# A minibinder against carbon monoxide dehydrogenase subunit G

The target was carbon monoxide dehydrogenase subunit G from Halobacteriales, possibly a single domain of it.

Target sequence: MASEDANQDATTVSVTVERRLDAPPEVVWDSIGDISVTRAMLPGCEKLDFGVDRDYVEAGDEGTATIAIGIGPISPSFETDVEVLRRDYPEMAITASGSAAGSTFDTTADLSLAATDGGEQTDVTWDATAAVTGRVETFSGALKPVVAEVAQRFFEQLDDHVTGRTEQSD

Starting binder sequence: NDDGFGLMPMPFLFVIVIYALDFILENGDDDDDDDDDDDDLLRRVLEVFERMFDEALRRYEEYAKNN

The predicted pose of the binder on its target:
């Protein structure tokens, strides 16, 4: 019943991003689940709350994020529902769903780690699929390249930050 | 310190793009621009993201100092 209606109205967009990090997988794994780090780094984040006292998310955690979209003097905020579906080393999956003024979305992202270079480096694969409805559907052909570009810029700036800190550790 | 990056924002990047696109499309009815809407919209989405991320990086740098 509900699945039939969703399939008729929704457009699905998928993106895969791969990035190699200069750290062992166990180090990367600890950082990807950290709630306080995520709250500090999430662009536009006004609130990120999973209702737990722990430092790290666990499978089954449900949360909300409030994200401000900073455009000019008005920066509207949007509430996003989040659920951690899996967190079983080396894989993590998260769903995020919400509504904008004219669109709705239901996104699932899978993150996986693979050891490389003898275990000193990590290949990260981020594989995300969103089901979207509404006016964003008209622009759906552009969603994949825009999301990929945004993700690449996110990684590049994080890599630059890490490299600067690593140089000083001597 | 060496392991100091969360990748959990990655799932949210798709969400942020969707919110920004919807907001720009709602408000980009050619009120101010006549001819170049699609290229302008893509540029505006990237500009919005860059501003938001630059602000987040500043907050993270303050967070990291105060560990």
């Amino acid at each position: 019943m509900a699945s039939e209606d969703a399939n008729q109205d929704a457009t699905t967009v998928s993106v895969t991003v791969e990035r190699r990090l200069d750290a062992p997988p166990e180090v990367v794994w600890d950082s990807i689940g950290d709630i306080s780090v995520t709250r500090a780094m999430l662009p536009g984040c006004e609130k990120l709350d999973f209702g737990v006292d722990r430092d790290y998310v666990e499978a089954g955690d449900e949360g909300t994020a409030t994200i401000a979209i900073g455009i000019g003097p008005i920066s509207p905020s949007f509430e996003t529902d989040v659920e951690v579906l899996r967190r079983d080393y080396p894989e993590m999956a998260i769903t995020a769903s919400g509504s904008a003024a004219g669109s709705t979305f239901d996104t699932t992202a899978d993150l996986s780690l693979a050891a490389t270079d003898g275990g000193e480096q990590t290949d990260v694969t981020w594989d995300a699929t969103a089901a979207v409805t509404g006016r964003v559907e008209t622009f759906s052909g552009a969603l994949k390249p825009v999301v990929a570009e945004v993700a690449q810029r996110f990684f590049e700036q994080l890599d630059d930050h890490v490299t600067g800190r690593t140089e000083q550790s001597d | 310190n060496d392991d100091g990056f969360g990748l959990m924002p990655m799932p949210f990047l798709f969400v942020i793009v969707i919110y920004a696109l919807d907001f720009i499309l709602e408000n980009g009815d050619d009120d101010d621009d006549d001819d170049d809407d699609d290229d302008d919209l893509l540029r505006r989405v990237l500009e919005v993201f860059e501003r938001m991320f630059d602000e987040a990086l500043r907050r993270y740098e303050e967070y990291a100092k105060n560990n």

All structures and binding outcomes here were predicted by computation, and none was measured.

## The first helix and its neighbours

The first mutant had asparagine in place of Met8, which lay in the binder's first helix against the target's Ile32, Thr38, Val57, Met92 and Ile94. From what the model said, this likely diminished binding. Asn8 instead touched the target's Leu111 and hydrogen-bonded to its Ala109 backbone, probably a poor exchange for methionine's broad hydrophobic contact.

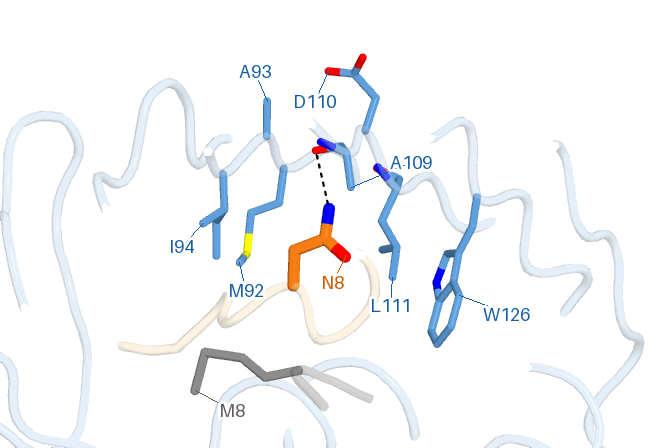
Asparagine in place of binder Met8 near target Met92, Ile94, Ala109 and Leu111, with the old side chain gray, the new one orange and target residues blue. These views use one predicted model apiece and draw its polar contacts as dashes; a bond that most other predictions lack is treated as absent in the text.

Next came methionine in place of Tyr19 and glutamate in place of Phe49. Tyr19 had packed against the target's Ile69, Phe78, Ala100 and Phe105 and hydrogen-bonded to Thr80 and the Glu79 backbone; Phe49, in the second helix, had touched target Val150 and Phe154. Predicted binding was worse than that of the working design, still the starting sequence. Met19 lost the hydrogen bonds and Ala100, while Glu49 lost Phe154. Either loss could have been responsible.

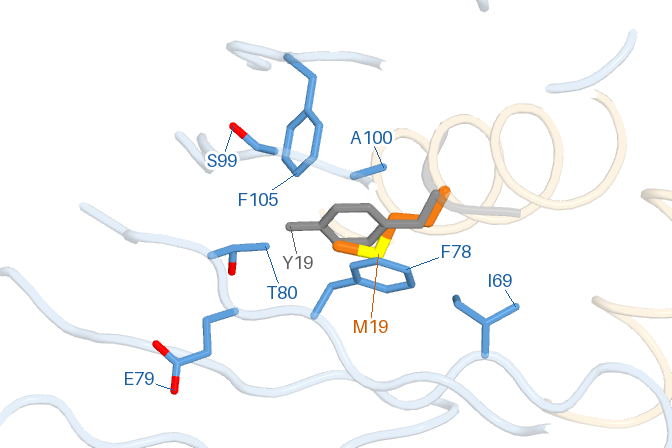
Methionine in place of binder Tyr19, with target Ile69, Phe78, Glu79, Thr80 and Phe105.

Another mutant combined methionine in place of Leu7, which touched the target's Leu21, Ile32, Val124 and Phe155, with leucine in place of Phe23, which touched its Pro76. All told, it was predicted to bind about the same. Met7 traded target Leu21 for Arg19, and Leu23 added target Ile69, Ile71 and Phe78. Both side chains stayed hydrophobic, which may explain the tolerance.

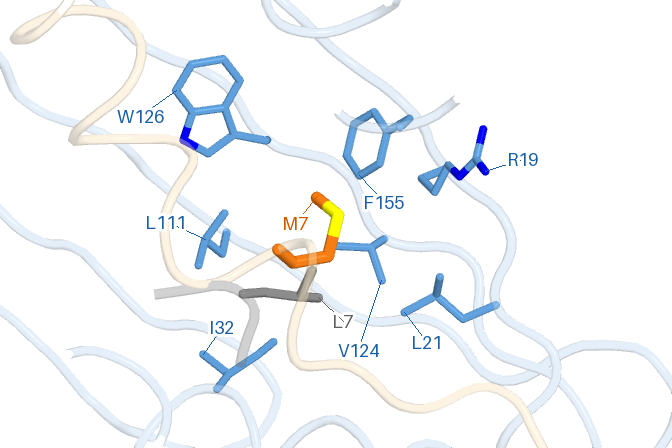
Methionine in place of binder Leu7, with target Arg19, Leu21, Ile32, Val124 and Phe155.

Aspartate in place of Tyr19 altered only that ring, with its mix of packing and hydrogen bonds. The model suggested that this weakened binding. Asp19 touched just the target's Ile69 and Phe78; a short, charged side chain presumably could neither cover the hydrophobic patch nor reach tyrosine's polar partners.

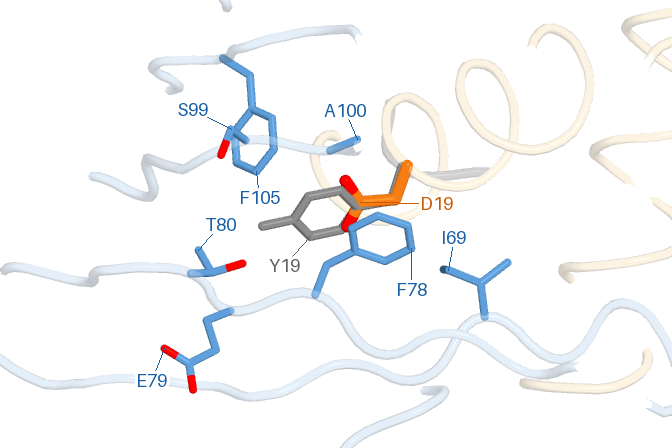
Aspartate in place of binder Tyr19, with target Ile69, Phe78, Thr80 and Phe105.

Arginine in place of Tyr19 was then paired with arginine in place of Phe5, a binder loop residue resting on the target's Met41, Leu158 and Val162, its backbone bonded to Ser31. Computed binding fell below that of the working design. Arg5 touched only target Val37. Arg19 bonded to the target's Glu79 and Ser99 backbones but, like methionine and aspartate, lost Thr80 and Ala100. Tyrosine's particular fit probably mattered, though Arg5 could also explain this result.

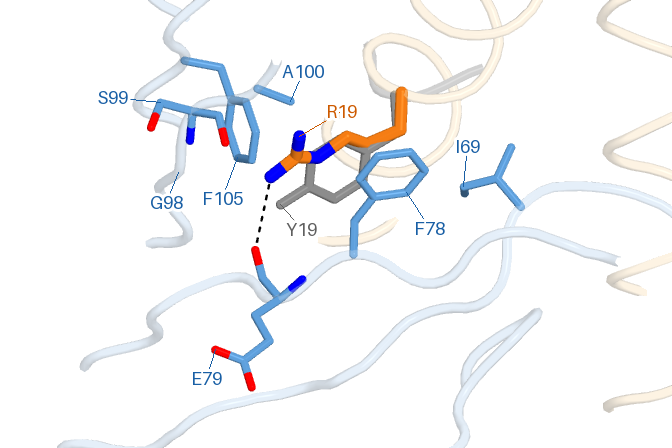
Arginine in place of binder Tyr19, with target Phe78, Glu79, Ser99 and Phe105.

## Around the hydrophobic core

The next mutant carried valine in place of Phe12, which packed against the target's Leu42, Ala65 and Val82, and alanine in place of Glu50, which formed a salt bridge with its Arg153. Overall, it was expected to bind far more weakly. No reliable bound arrangement emerged, so there were no new contacts to read. Valine may have been too short for the pocket, but the replacements were not separated.

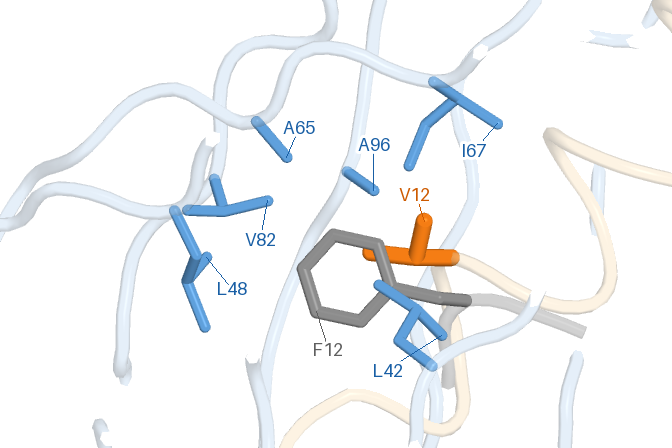
Valine in place of binder Phe12, with target Leu42, Ala65 and Val82.

Methionine in place of Asp3, which had no consistent target contact, came with leucine in place of Met10, which touched the target's Trp126, Phe154 and Phe155. By the model's estimate, the pair likely had no effect on binding. Met3 reached target Val162, while Leu10 kept the aromatic partners and added target Leu111 and a backbone hydrogen bond to Trp126. Leucine seemed a comparable filler for that site.

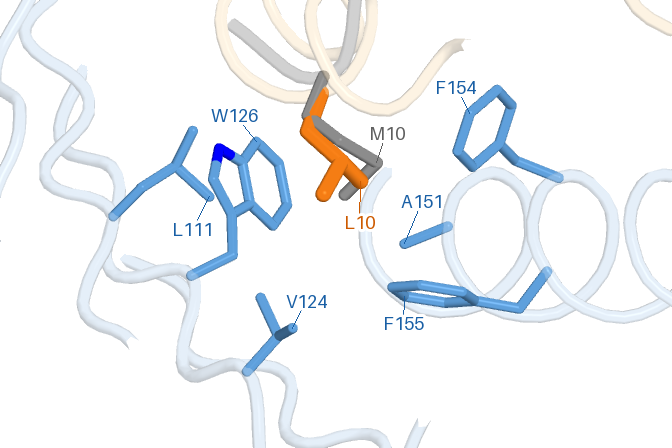
Leucine in place of binder Met10, with target Leu111, Trp126, Phe154 and Phe155.

Arginine in place of Phe12 changed only the ring that met the target's Leu42, Ala65 and Val82. Predicted binding was far worse than the working design's, and the model could not place the binder with confidence. Burying a charge among nonpolar side chains was the likely cost.

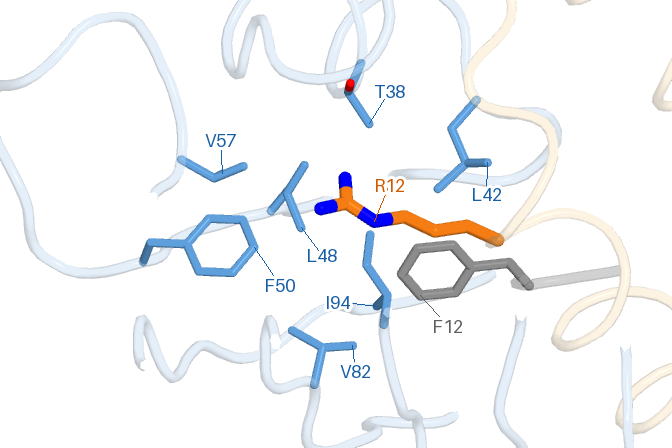
Arginine in place of binder Phe12, with target Leu42, Val82 and Ile94.

One helical turn along came lysine in place of Val15, which touched the target's Phe105. All told, this mutant was predicted to bind far more weakly. Again no dependable complex formed in the model, perhaps because a long, charged side chain could not fit against the target's sheet.

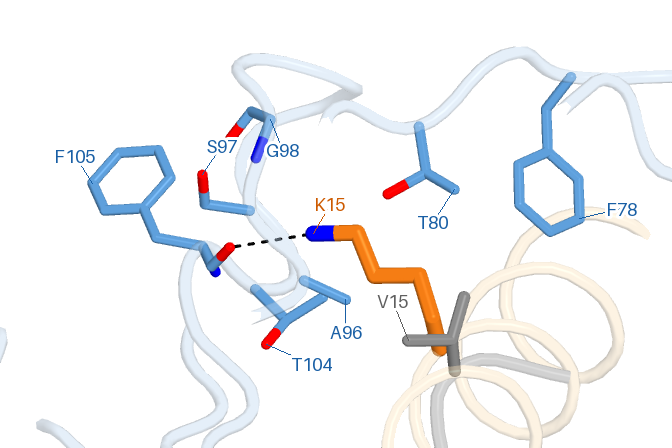
Lysine in place of binder Val15, with target Phe78, Thr80 and Phe105.

Glutamine in place of Pro11 changed a first-helix residue lying against the target's Ile94 and Ala109. From what the model said, this likely enhanced binding, and the mutant became the working design. Gln11 kept both contacts, added target Met92 and Leu111, and hydrogen-bonded to Trp126 and the backbones of Met92 and Ala109. Its neutral amide apparently satisfied polar groups that proline could not, and removing proline may also have steadied the helix.

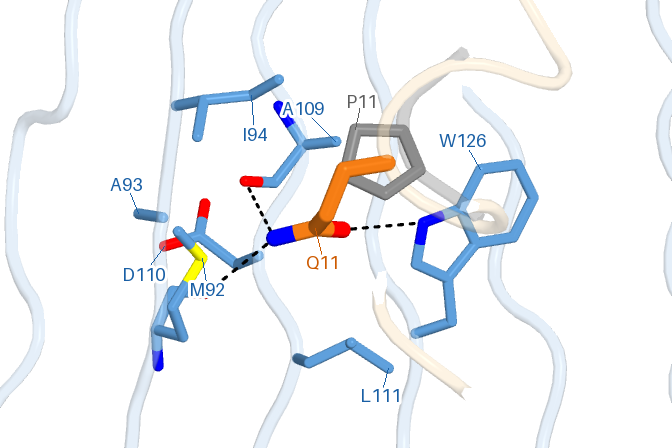
Glutamine in place of binder Pro11, with target Met92, Ile94, Ala109, Leu111 and Trp126.

## The rim of the interface

Tyrosine in place of Glu26 altered the binder's salt-bridge partner for target Arg135. Computed binding was on par with that of the working design, so Glu26 stayed. Tyr26 still lay against Arg135 without the salt bridge, suggesting that this charge pair added little or that the ring compensated.

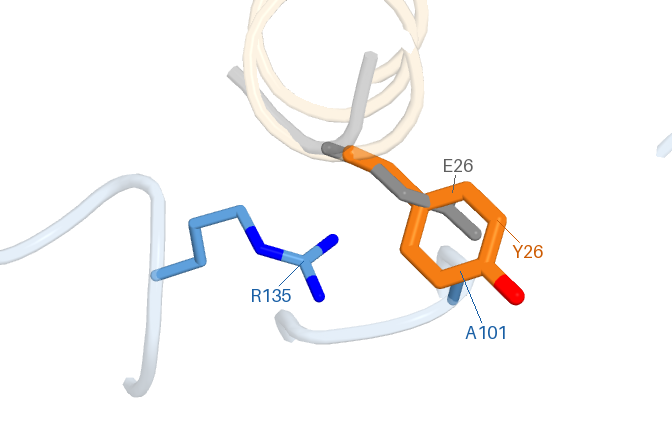
Tyrosine in place of binder Glu26, with target Ala101 and Arg135.

In the second helix, methionine in place of Leu41, which touched the target's Phe139, accompanied serine in place of Glu50, the partner of its Arg153. Taken together, they were predicted to bind no differently. Met41 kept the Phe139 contact, while Ser50 only grazed Arg153. That salt bridge looked dispensable, pointing to valine as the likelier problem in the earlier Phe12 and Glu50 mutant.

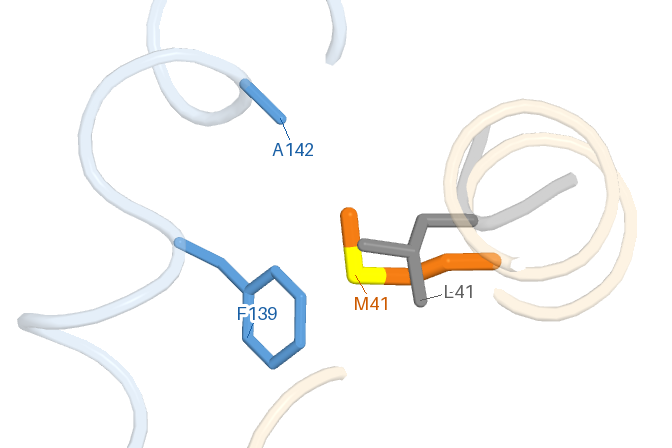
Methionine in place of binder Leu41, with target Phe139 and Ala142.

## The N-terminal loop and the two helices

Tyrosine in place of Gly6 put a ring where the binder's loop had only brushed the target's Ser31, Val37, Met41, Phe154 and Leu158. The model indicated no appreciable effect on binding. Tyr6 packed against target Ser31, Val37 and Met41, but the contacts did not reveal why this brought no gain.

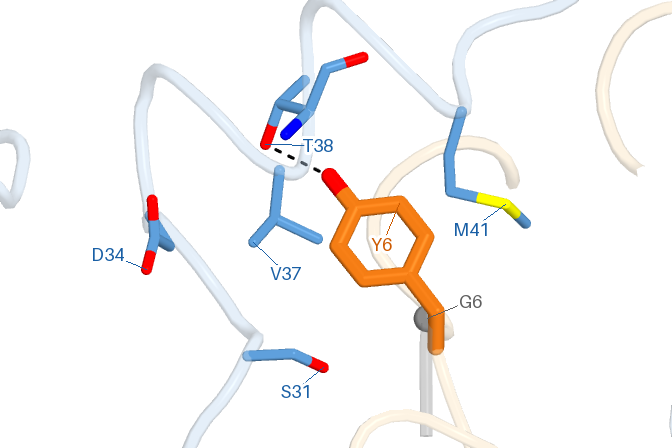
Tyrosine in place of binder Gly6, with target Ser31, Val37 and Met41.

Leucine in place of Phe12, which now touched the target's Leu42, Val82 and Ile94, came with alanine in place of the binder's own Leu42, which touched target Val146 and Glu149. Predicted binding roughly matched that of the working design. Leu12 retained only target Leu42, and Ala42 made little contact. Position 12 therefore seemed not to require a ring, at least with Gln11 present; leucine may have supplied enough nonpolar bulk.

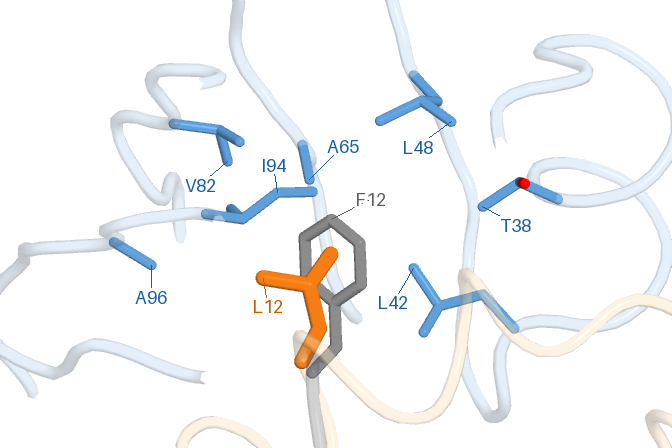
Leucine in place of binder Phe12, with target Leu42, Val82 and Ile94.

Proline in place of the lightly engaged Gly6 was combined with methionine in place of Phe53, which touched the target's Pro43, Phe154 and Gln157. All told, this mutant was predicted to bind more strongly, and it became the working design. Pro6 packed against target Met41 and Leu158, Met53 exchanged target Pro43 for Met41, and binder Asp54 gained a hydrogen bond to target Gln157. Proline may have stiffened the loop and methionine may have fitted more easily, but neither could be credited alone.

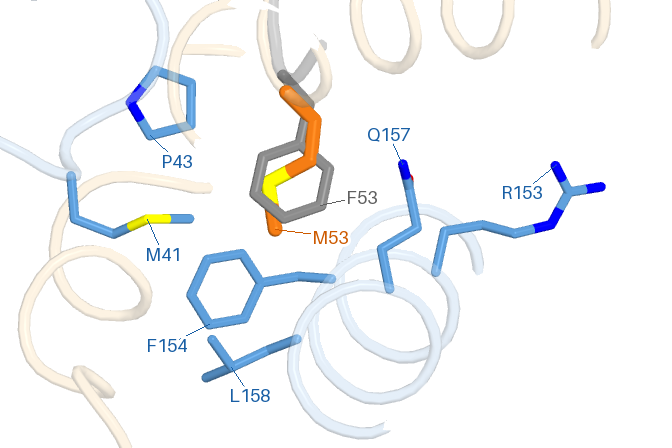
Methionine in place of binder Phe53, with target Met41, Pro43, Phe154 and Gln157.

Alanine in place of Val15 shortened a side chain that now touched the target's Thr80 and Phe105. According to the model, this likely left binding unchanged. Ala15 kept only Phe105. Set beside the lysine result, this suggested that the site tolerated less volume far more readily than a long, charged group.

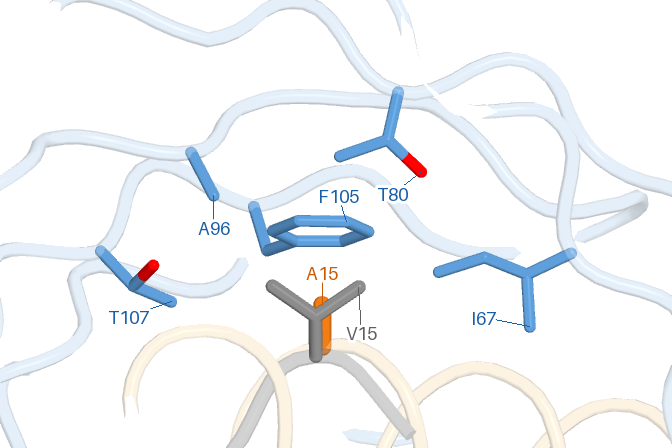
Alanine in place of binder Val15, with target Thr80 and Phe105.

## The whole interface

The best design carried proline in place of Gly6, glutamine in place of Pro11 and methionine in place of Phe53. It was predicted to bind far better than the starting design, with a confidently modelled interface.

Final binder sequence: NDDGFPLMPMQFLFVIVIYALDFILENGDDDDDDDDDDDDLLRRVLEVFERMMDEALRRYEEYAKNN

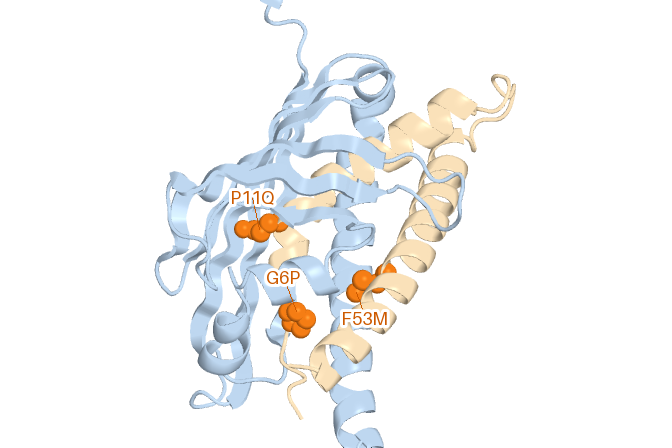
The final complex, with the target pale blue, the binder pale orange and the side chains that differ from the start as orange spheres.

The predictions favored a largely hydrophobic first helix with precisely placed polar groups. On the binder, they favored methionine over asparagine at 8, phenylalanine or leucine at 12, a small nonpolar residue at 15, and tyrosine at 19 against target Phe78 and Thr80. Glutamine at 11, bonding to the target's sheet and Trp126, was the clearest single gain, while Pro6 and Met53 were favored as a pair beside target Met41. Binder positions 7, 10 and 23 accepted other hydrophobic residues, and the salt bridges from 26 and 50 appeared optional. The predictions argued against aspartate at 19 and, most strongly, against long, positively charged side chains at 12 and 15.